Engineer: This site poses a mixed chemical problem. Much of it is greasy helix, with tryptophan, phenylalanine, valine and alanine exposed, but a polar loop runs along one edge and an arginine sits at another. A binder has to cover the greasy part without leaving polar groups unsatisfied. The target is a SnoaL-like domain-containing protein from Mycobacteriales, and the binder is a small protein that meets it with three helices.

Target sequence: MDTAQDQAAATDVVAAFRTATTTADFDTLMDLLTEDAALTSPLSGRMVFRGKDDLRVLLTAAYGGLSGLRWTDEIGDGNRRVLLAEASVGPFRLTEALVLDLADDGRIRGLSPHLRPWLTLTAVAVRLAPGLFKHPGVLRRAMRGAATP

Starting binder: SSRKFDRLIRDFAKAITRAAKRGDDEEMYRVLKKYRKRFKRMLRNEHLSEKQRDYLKFLIVVLEDQIRRKEEARRRRRRRQ

The two are predicted to dock like this:
């Protein structure tokens, strides 16, 4: 990401990402991703969700299950941004550090969320499971990535 | 069967929720190990739909990774003590 135009586009995409997640606008969110976008699970670094169709299912379940989502800070420039957030899942407070890898056109190619604390991350996984259970192909494909080194 | 599967998932969700609400890491750790064993047993011993199998496999991956993280943290604390 070498030009002022490219960095402005990336900044606009990251701002739109923050708005789309806080307003649950998943149609807009999908437009911000590259076709081959991948998310590495905060639960297992080997579990990877790839492509817009699977990411729509995952991100709808994940962000749709949050309350009080607030993006509190953004660090970095160029092709890698780290967004910090606070949110709740039911009675459980969590924090997120989300690493975004951006393509040359500014769209999001990679998402790597990191959640704290351990206890809440475990509870979140259980709360997300029913939504993902409706889409077992999404889980199966992500698990295939988990088996691959 | 579906009744056994549904009961197992419900019991798991209740146990996870209780440990999380109490803020009890050691209780959660015990719950994760208990249900990892129960999920593996169900995969071996019961007739399950493909959806049910995929769901249990997903949960096992989650449980194994969370157990590993807890065990690593416990080892790290022992070295400092």
């Amino acid at each position: 990401m070498d030009t002022a135009q490219d960095q402005a586009a990336a900044t606009d995409v990251v701002a739109a990402f923050r708005t789309a997640t806080t307003t649950a606008d998943f149609d807009t969110l999908m437009d911000l991703l590259t076709e081959d976008a991948a998310l590495t699970s905060p639960l297992s670094g080997r579990m990877v969700f790839r492509g817009k169709d699977d990411l729509r299912v995952l991100l709808t379940a994940a962000y749709g299950g949050l309350s009080g989502l607030r993006w509190t800070d953004e660090i970095g420039d160029g092709n890698r941004r780290v967004l910090l957030a606070e949110a709740s899942v039911g009675p459980f407070r969590l924090t997120e550090a989300l690493v975004l890898d951006l393509a040359d056109d500014g769209r999001i190619r990679g998402l790597s969320p990191h959640l704290r604390p351990w206890l809440t991350l475990t509870a979140v996984a259980v709360r997300l499971a029913p939504g993902l259970f409706k889409h077992p192909g999404v889980l199966r494909r992500a698990m295939r990535g988990a088996a691959t080194p | 069967s579906s009744r056994k599967f549904d009961r197992l998932i419900r019991d798991f969700a209740k146990a996870i929720t209780r440990a999380a609400k109490r803020g009890d890491d050691e209780e959660m750790y015990r719950v994760l190990k208990k249900y990892r064993k129960r999920f593996k047993r169900m995969l071996r011993n019961e007739h399950l739909s493909e959806k049910q199998r995929d769901y249990l496999k997903f949960l096992i991956v989650v449980l194994e990774d969370q157990i590993r993280r807890k065990e690593e943290a416990r080892r790290r604390r022992r070295r400092r003590q």

Analyst: One caution first: the structures and the verdicts on binding here are all computed, and none has been measured. The starting design is the first baseline, and a mutant replaces it only if it is predicted to bind better.

Engineer: Start with R69Q, on the binder's helix 3. Arg69 hydrogen-bonds to the backbone of the target's Pro42 and lies against its Trp118. Would the R69Q mutant outcompete the baseline?

Analyst: No, plausibly it would lose, so the baseline stays. The model finds no reliable placement for this mutant, so there are no new contacts to read. Glutamine is shorter than arginine and uncharged, which may leave it unable to serve both the loop and the tryptophan.

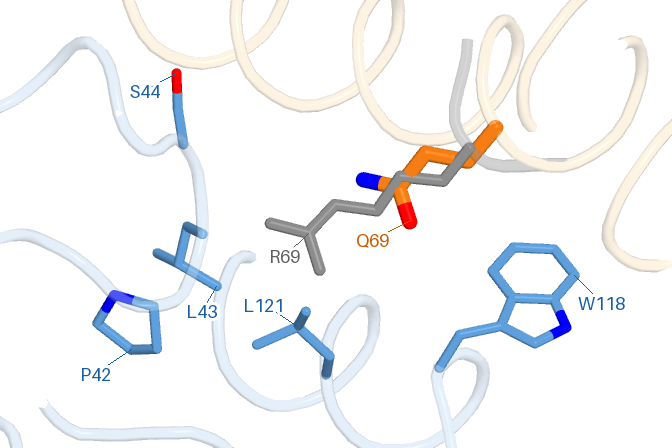
Close-up of R69Q, with the old side chain gray, the new one orange, and the target's Pro42, Leu43, Ser44, Trp118 and Leu121 blue. Dashes in these pictures mark polar contacts in a single prediction; the text counts only contacts that most of the models share.

Engineer: Next is Q66F, one turn earlier on helix 3. Gln66 packs against the target's Trp118 and hydrogen-bonds to Thr122, while its own backbone also bonds to Trp118. Is the edit likely to hurt the interaction?

Analyst: Yes, it likely hurts it, and the baseline is kept. The predicted pose is too uncertain to assign contacts to Phe66. A likely factor is polarity: phenylalanine can stack on a tryptophan, but its side chain cannot hydrogen-bond to Thr122.

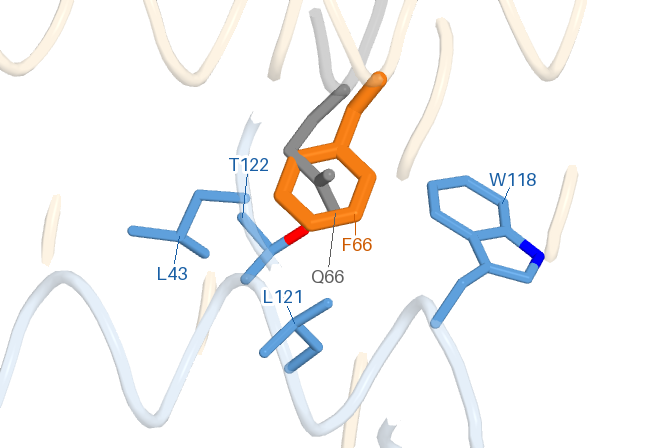
Close-up of Q66F near the target's Leu43, Trp118, Leu121 and Thr122.

Engineer: Now F58L, in the middle of helix 3. Phe58 rests on the target's Met47 and Leu139. Will leucine there let the binder engage the target more strongly?

Analyst: No, much less strongly, by prediction. The baseline is unchanged. The model no longer settles on one way of docking, so Leu58 has no dependable contacts. Leucine is still greasy, so the loss may come from its smaller size and missing ring.

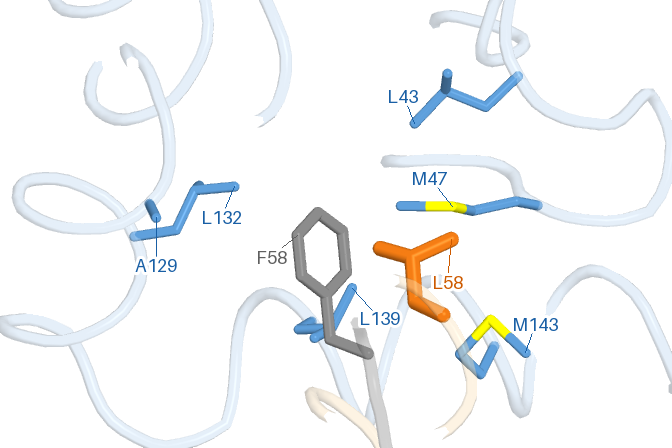
Close-up of F58L beside the target's Leu43, Met47, Ala129, Leu132, Leu139 and Met143.

Engineer: Over to helix 2 and D25M. Asp25 packs against the target's Trp118. In which direction does methionine push binding?

Analyst: Downward, the prediction says, so the edit is dropped. Again the pose is not trustworthy enough to show what Met25 touches. Methionine is bulkier than aspartate and may not fit well here, even with a greasy tryptophan nearby.

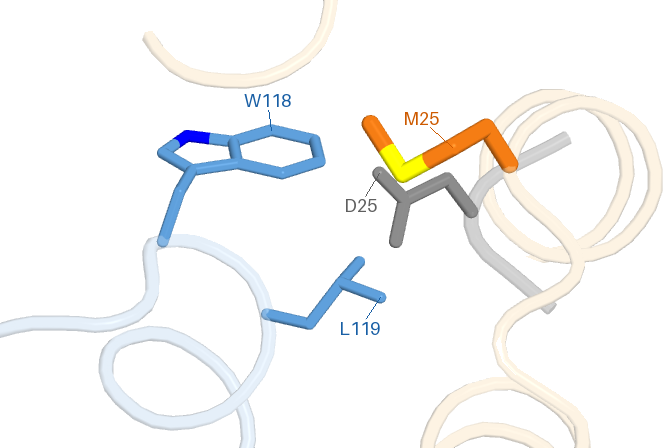
Close-up of D25M facing the target's Trp118 and Leu119.

Engineer: K70Y is near the end of the helix 3 contact surface. Lys70 lies along the target's Trp118. Would this mutant beat the baseline?

Analyst: Yes, plausibly it would, and K70Y becomes part of the new baseline. Tyr70 packs on the same Trp118. The partner is unchanged, so the gain probably reflects the kind of contact: an aromatic ring suits a tryptophan face better than a flexible charged chain.

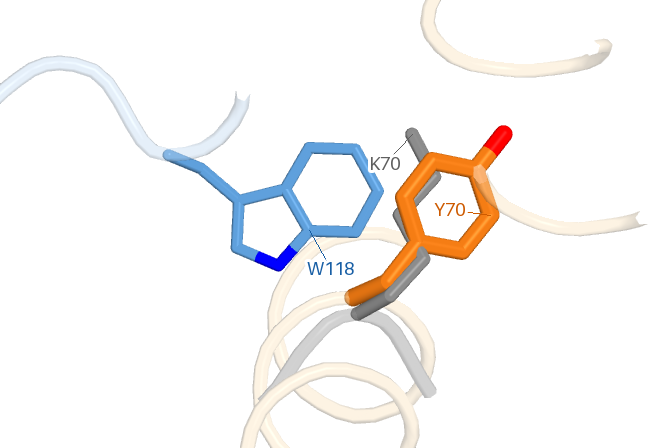
Close-up of K70Y against the target's Trp118.

Engineer: With Tyr70 in place, take L32F on helix 2. Leu32 packs on the target's Trp118 and Thr122. Is phenylalanine likely to hurt the interaction?

Analyst: Yes, badly, according to the prediction, and the baseline stays. No dependable pose comes out, so Phe32's contacts are unknown. Both side chains are greasy, which makes size the likelier problem: the ring may be too large for the space leucine fills.

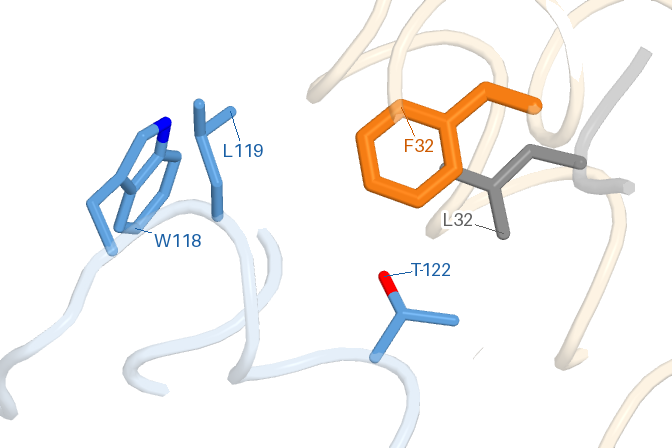
Close-up of L32F near the target's Trp118, Leu119 and Thr122.

Engineer: K51E reverses a charge at the start of helix 3's contact surface. Lys51 packs on the target's Phe133 and Pro136. Will glutamate there strengthen the binder's hold?

Analyst: No, it is predicted to weaken it greatly. The edit is not kept. The model gives no firm placement for Glu51. Glutamate is shorter than lysine and oppositely charged, so it may cover those two greasy residues less well, though without a clear pose that stays tentative.

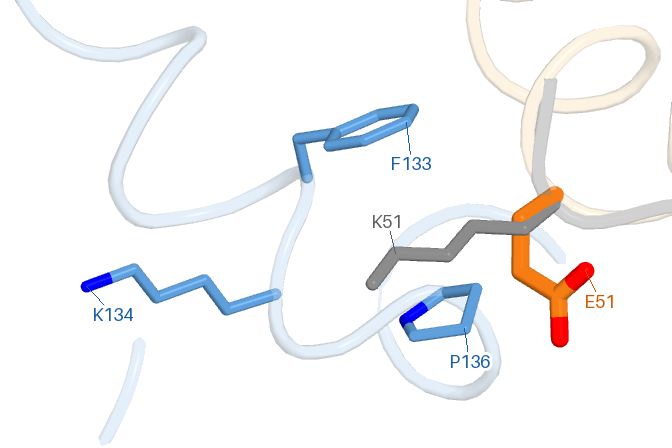
Close-up of K51E near the target's Phe133, Lys134 and Pro136.

Engineer: Back to position 69, this time with R69L. The baseline's Arg69 still bonds to the backbone of the target's Pro42 and packs on Trp118. Which way does leucine push binding?

Analyst: Downward, by prediction, so arginine remains. Leu69 only grazes Trp118 and cannot make the hydrogen bond to Pro42. Elsewhere, the binder's Asp65 gains a salt bridge with the target's Arg46, and Gln66 trades its bond to Thr122 for one to the backbone of Leu43. Those gains don't seem to make up for losing arginine's polar, charged end.

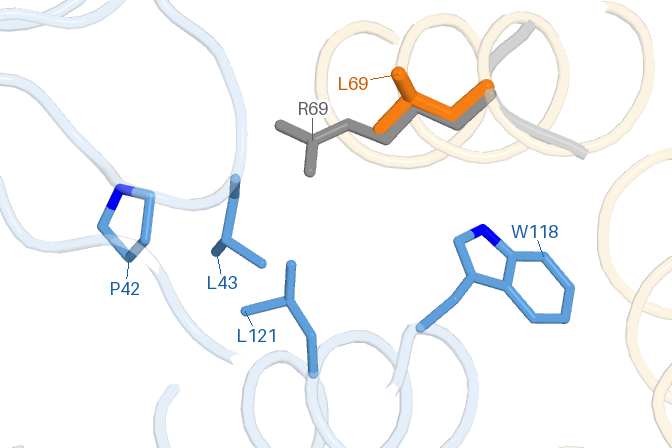
Close-up of R69L near the target's Pro42, Leu43, Trp118 and Leu121.

Engineer: M28Q puts a polar group on helix 2. Met28 packs on the target's Trp118, Leu119 and Thr122. Could this mutant outcompete the baseline?

Analyst: No, it would plausibly lose by a wide margin, and methionine stays. Gln28 keeps only Leu119. Asp25 moves from Trp118 to Leu119, and on helix 1 Phe5 and Ile16 lose their contacts with Phe133 and Val126. A polar side chain is probably a poor substitute for a greasy one on this patch.

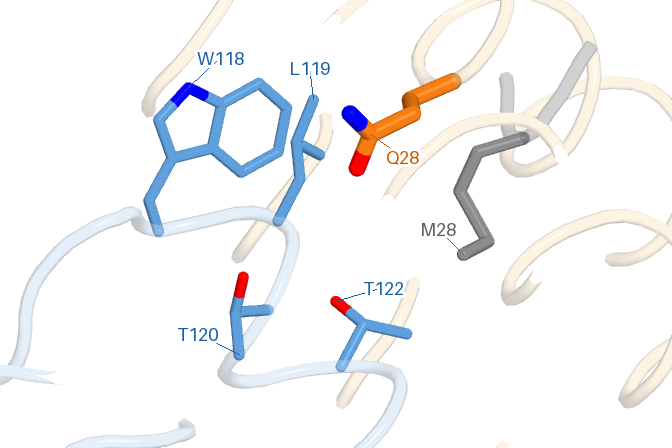
Close-up of M28Q at the target's Trp118, Leu119, Thr120 and Thr122.

Engineer: I16A does the opposite of adding bulk, trimming a side chain on helix 1. Ile16 packs on the target's Ala123 and Val126. Is that likely to hurt?

Analyst: No, it should help, and by a large predicted margin. I16A joins K70Y in the baseline. Ala16 still packs on Val126 but gives up Ala123. Losing a contact while improving suggests isoleucine was too bulky here, and that the smaller residue lets the helices sit better.

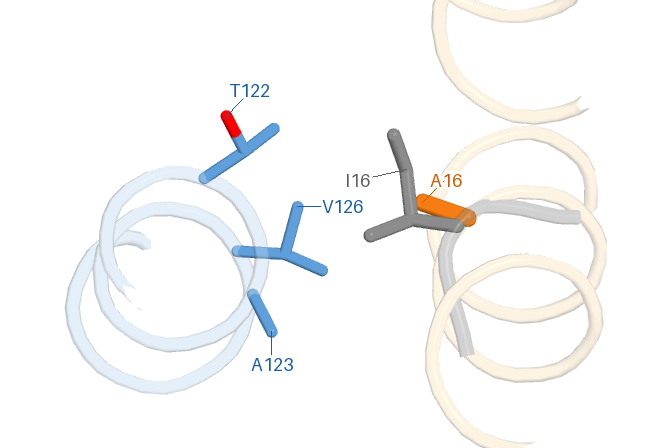
Close-up of I16A near the target's Thr122, Ala123 and Val126.

Engineer: Then A19G, also on helix 1. Ala19 makes only slight contact with the target's Leu119. Will glycine improve the binder's grip?

Analyst: No, the grip is predicted to be far weaker, so the baseline holds. Gly19 has no lasting contact of its own, and the interface rearranges. Phe12 gains Thr122, Thr17 gains Phe92 and Asp25 gains Leu119, while Ala16 loses Val126, Met28 loses Thr122 and Tyr55 loses a hydrogen bond to the backbone of Ala129. Glycine may loosen the helix, but the contacts alone don't explain so large a drop.

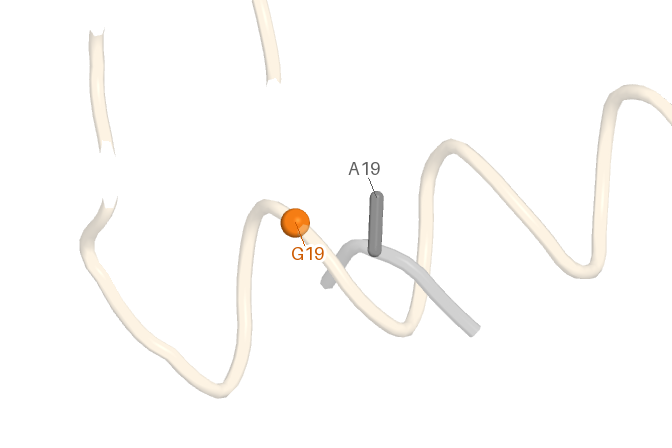
Close-up of A19G, with no target residue near enough to be drawn.

Engineer: E50Q removes a charge on helix 3. Glu50 forms a salt bridge with the target's Arg140. In which direction does that push binding?

Analyst: Nowhere much; the prediction is about level, so the baseline is kept. Gln50 makes no lasting contact, though Gln66 gains a hydrogen bond to the backbone of the target's Leu43. The binder's Asp54 also pairs with Arg140, which may be why losing one acid costs so little.

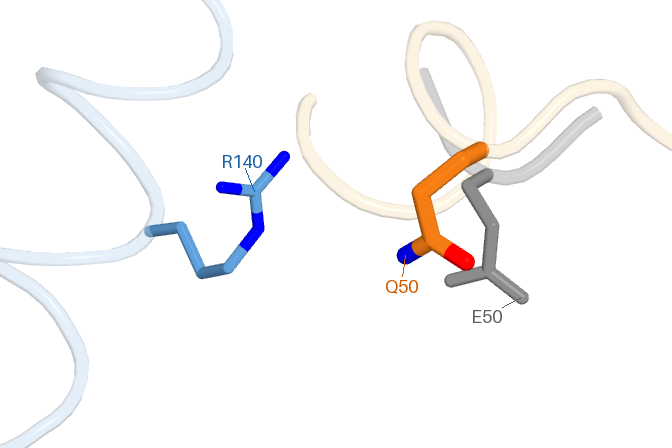
Close-up of E50Q beside the target's Arg140.

Engineer: E64D only shortens an acid on helix 3, and Glu64 has no steady contact with the target. Would the mutant win?

Analyst: Plausibly not; the two look evenly matched, and the baseline stays. Asp64 has no steady contact either. With the charge kept and nothing touched before or after, little change is what one would expect.

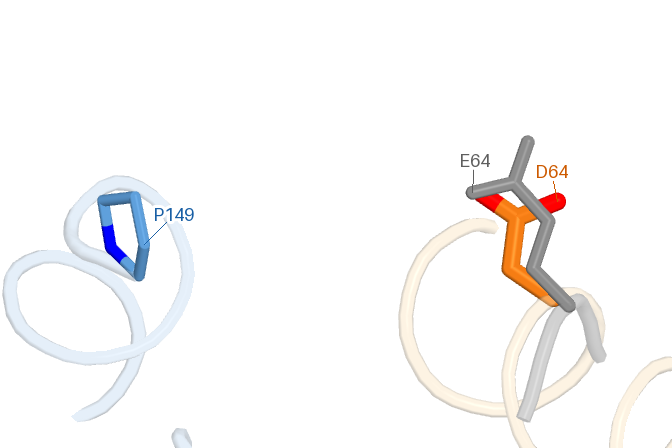
Close-up of E64D, with the target's Pro149 drawn.

Engineer: K21Y brings an aromatic ring to helix 1, where Lys21 just brushes the target's Phe92. Is it likely to hurt the interaction?

Analyst: No, the interaction probably stays about the same, and the edit is not carried forward. Tyr21 packs on both Pro91 and Phe92, but Val61 on helix 3 loses its contact with Met47. The local gain may simply be offset by that loss.

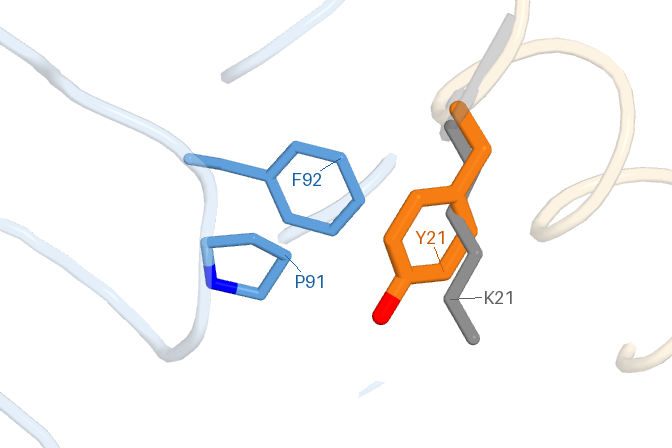
Close-up of K21Y against the target's Pro91 and Phe92.

Engineer: Now that Ala16 has freed some space, L32F is worth asking about again. Leu32 still packs on the target's Trp118 and Thr122. Will phenylalanine engage the target more strongly this time?

Analyst: No, it is again predicted to be far weaker, and leucine stays. As before, the pose is too unsure to list contacts. The trimmed residue on helix 1 doesn't rescue the larger ring, which fits the idea that position 32 is short of room.

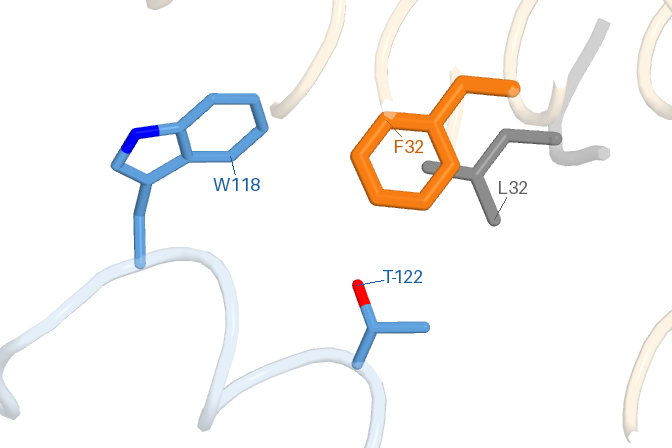
Close-up of L32F, on the newer baseline, near the target's Trp118 and Thr122.

Engineer: D25G strips the side chain from position 25, where Asp25 packs on the target's Trp118. Which way does binding go?

Analyst: Neither way to any extent, on the prediction, so the baseline is unchanged. Gly25 makes only faint contact with Trp118 and Leu119. Aspartate's side chain therefore seems to contribute little, and methionine's poor result here more likely reflects its bulk than the lost charge.

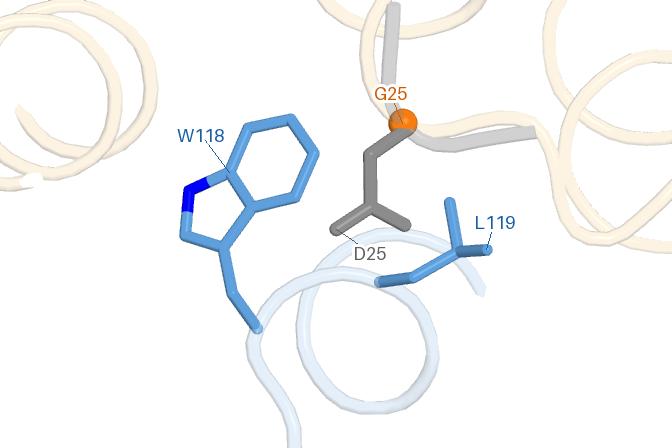
Close-up of D25G near the target's Trp118 and Leu119.

Engineer: K21Q returns to helix 1, with Lys21 still only brushing the target's Phe92. Could glutamine outcompete the baseline?

Analyst: Plausibly not; they look evenly matched, and lysine is kept. Gln21 packs on Phe92 a little more firmly. Lysine, tyrosine and glutamine all come out about level, so this position probably sits where side-chain chemistry matters little.

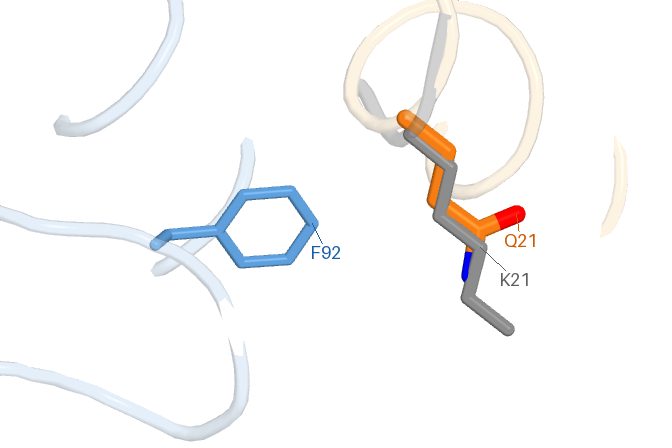
Close-up of K21Q against the target's Phe92.

Engineer: L59F enlarges a greasy residue on helix 3. Leu59 has only a slight contact with the target's Ala129. Is the larger ring likely to hurt?

Analyst: No, it should help, and L59F enters the baseline. Phe59 packs on Ala125, Val126 and Ala129. Phe12 also gains Thr122, Lys21 gains Pro91, and Lys51 gains a hydrogen bond to the backbone of Phe133, while Phe5, Ala16 and Met28 lose Phe133, Val126 and Thr122 respectively. The likely reason is size: the ring reaches small greasy residues that leucine hardly met.

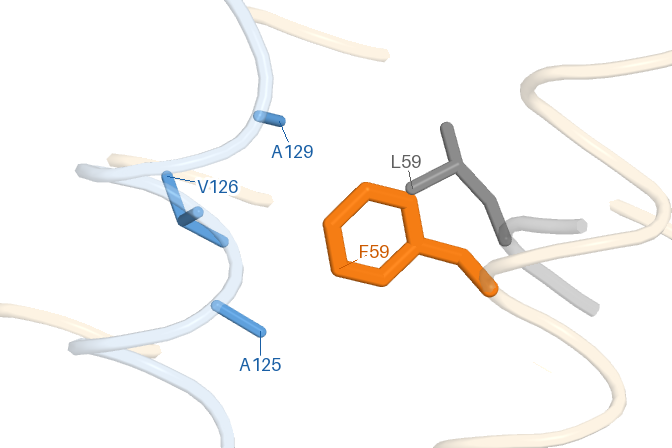
Close-up of L59F packed near the target's Ala125, Val126 and Ala129.

Engineer: A20I also adds greasy bulk, on helix 1. Ala20 packs on the target's Phe92. Will isoleucine let the binder hold on more strongly?

Analyst: No, much less strongly, by prediction, so alanine stays. Ile20 does touch more, adding Leu119 and Ala123 to Phe92. Met28 gains Thr122, Tyr55 gains Ala129 and Phe58 gains Ala125, but Lys21 loses Pro91 and Leu32 loses Thr122. Extra contact doesn't mean a better fit, and the added bulk probably forces the helix into a worse position.

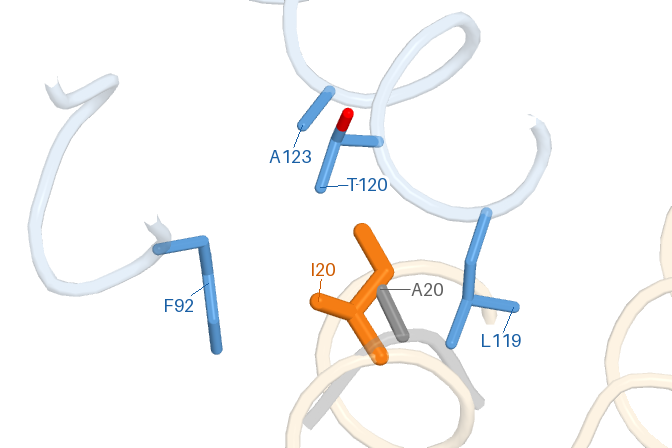
Close-up of A20I near the target's Phe92, Leu119, Thr120 and Ala123.

Engineer: So which design ends up best?

Analyst: The one carrying K70Y, I16A and L59F. It is predicted to bind far better than the starting design, and its modelled interface is confident.

Final binder: SSRKFDRLIRDFAKAATRAAKRGDDEEMYRVLKKYRKRFKRMLRNEHLSEKQRDYLKFFIVVLEDQIRRYEEARRRRRRRQ

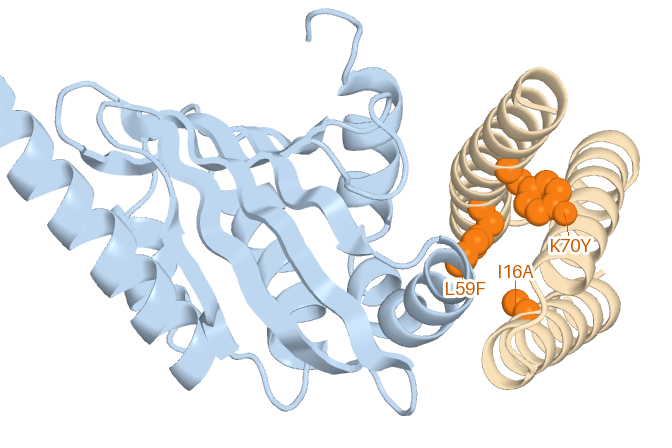
The whole final complex, with the target pale blue, the binder pale orange, and the side chains that differ from the start shown as orange spheres.

Engineer: What does this target want from a binder?

Analyst: The predictions favor a close greasy fit, with polar groups kept where they have partners. Around the target's Trp118, they favor Tyr70, Leu32 and Met28: an aromatic ring at 70, a medium-sized greasy residue at 32, and no polar swap at 28. Arg69 should stay, since it reaches both Trp118 and the backbone of Pro42, and neither glutamine nor leucine replaces it. Gln66 is also worth keeping for its hydrogen bonds.

Further along helix 3, they favor large rings at 58 and 59, over Met47 and Leu139 and over Ala125, Val126 and Ala129. Lys51 suits Phe133 and Pro136 better than glutamate does. On helix 1, keep alanine at 16, 19 and 20, because bulk at 16 or 20 and glycine at 19 are all predicted to cost binding.

Some positions are forgiving. Position 21 accepts lysine, glutamine or tyrosine, and position 64 accepts either acid. Position 25 tolerates glycine but not methionine. Glutamine does no harm at 50, perhaps because Asp54 still pairs with Arg140, though no edit tests Asp54 itself.

The main thing to avoid is judging an edit by how much it touches. I16A gives up a contact and is predicted to gain, while A20I adds contacts and is predicted to lose.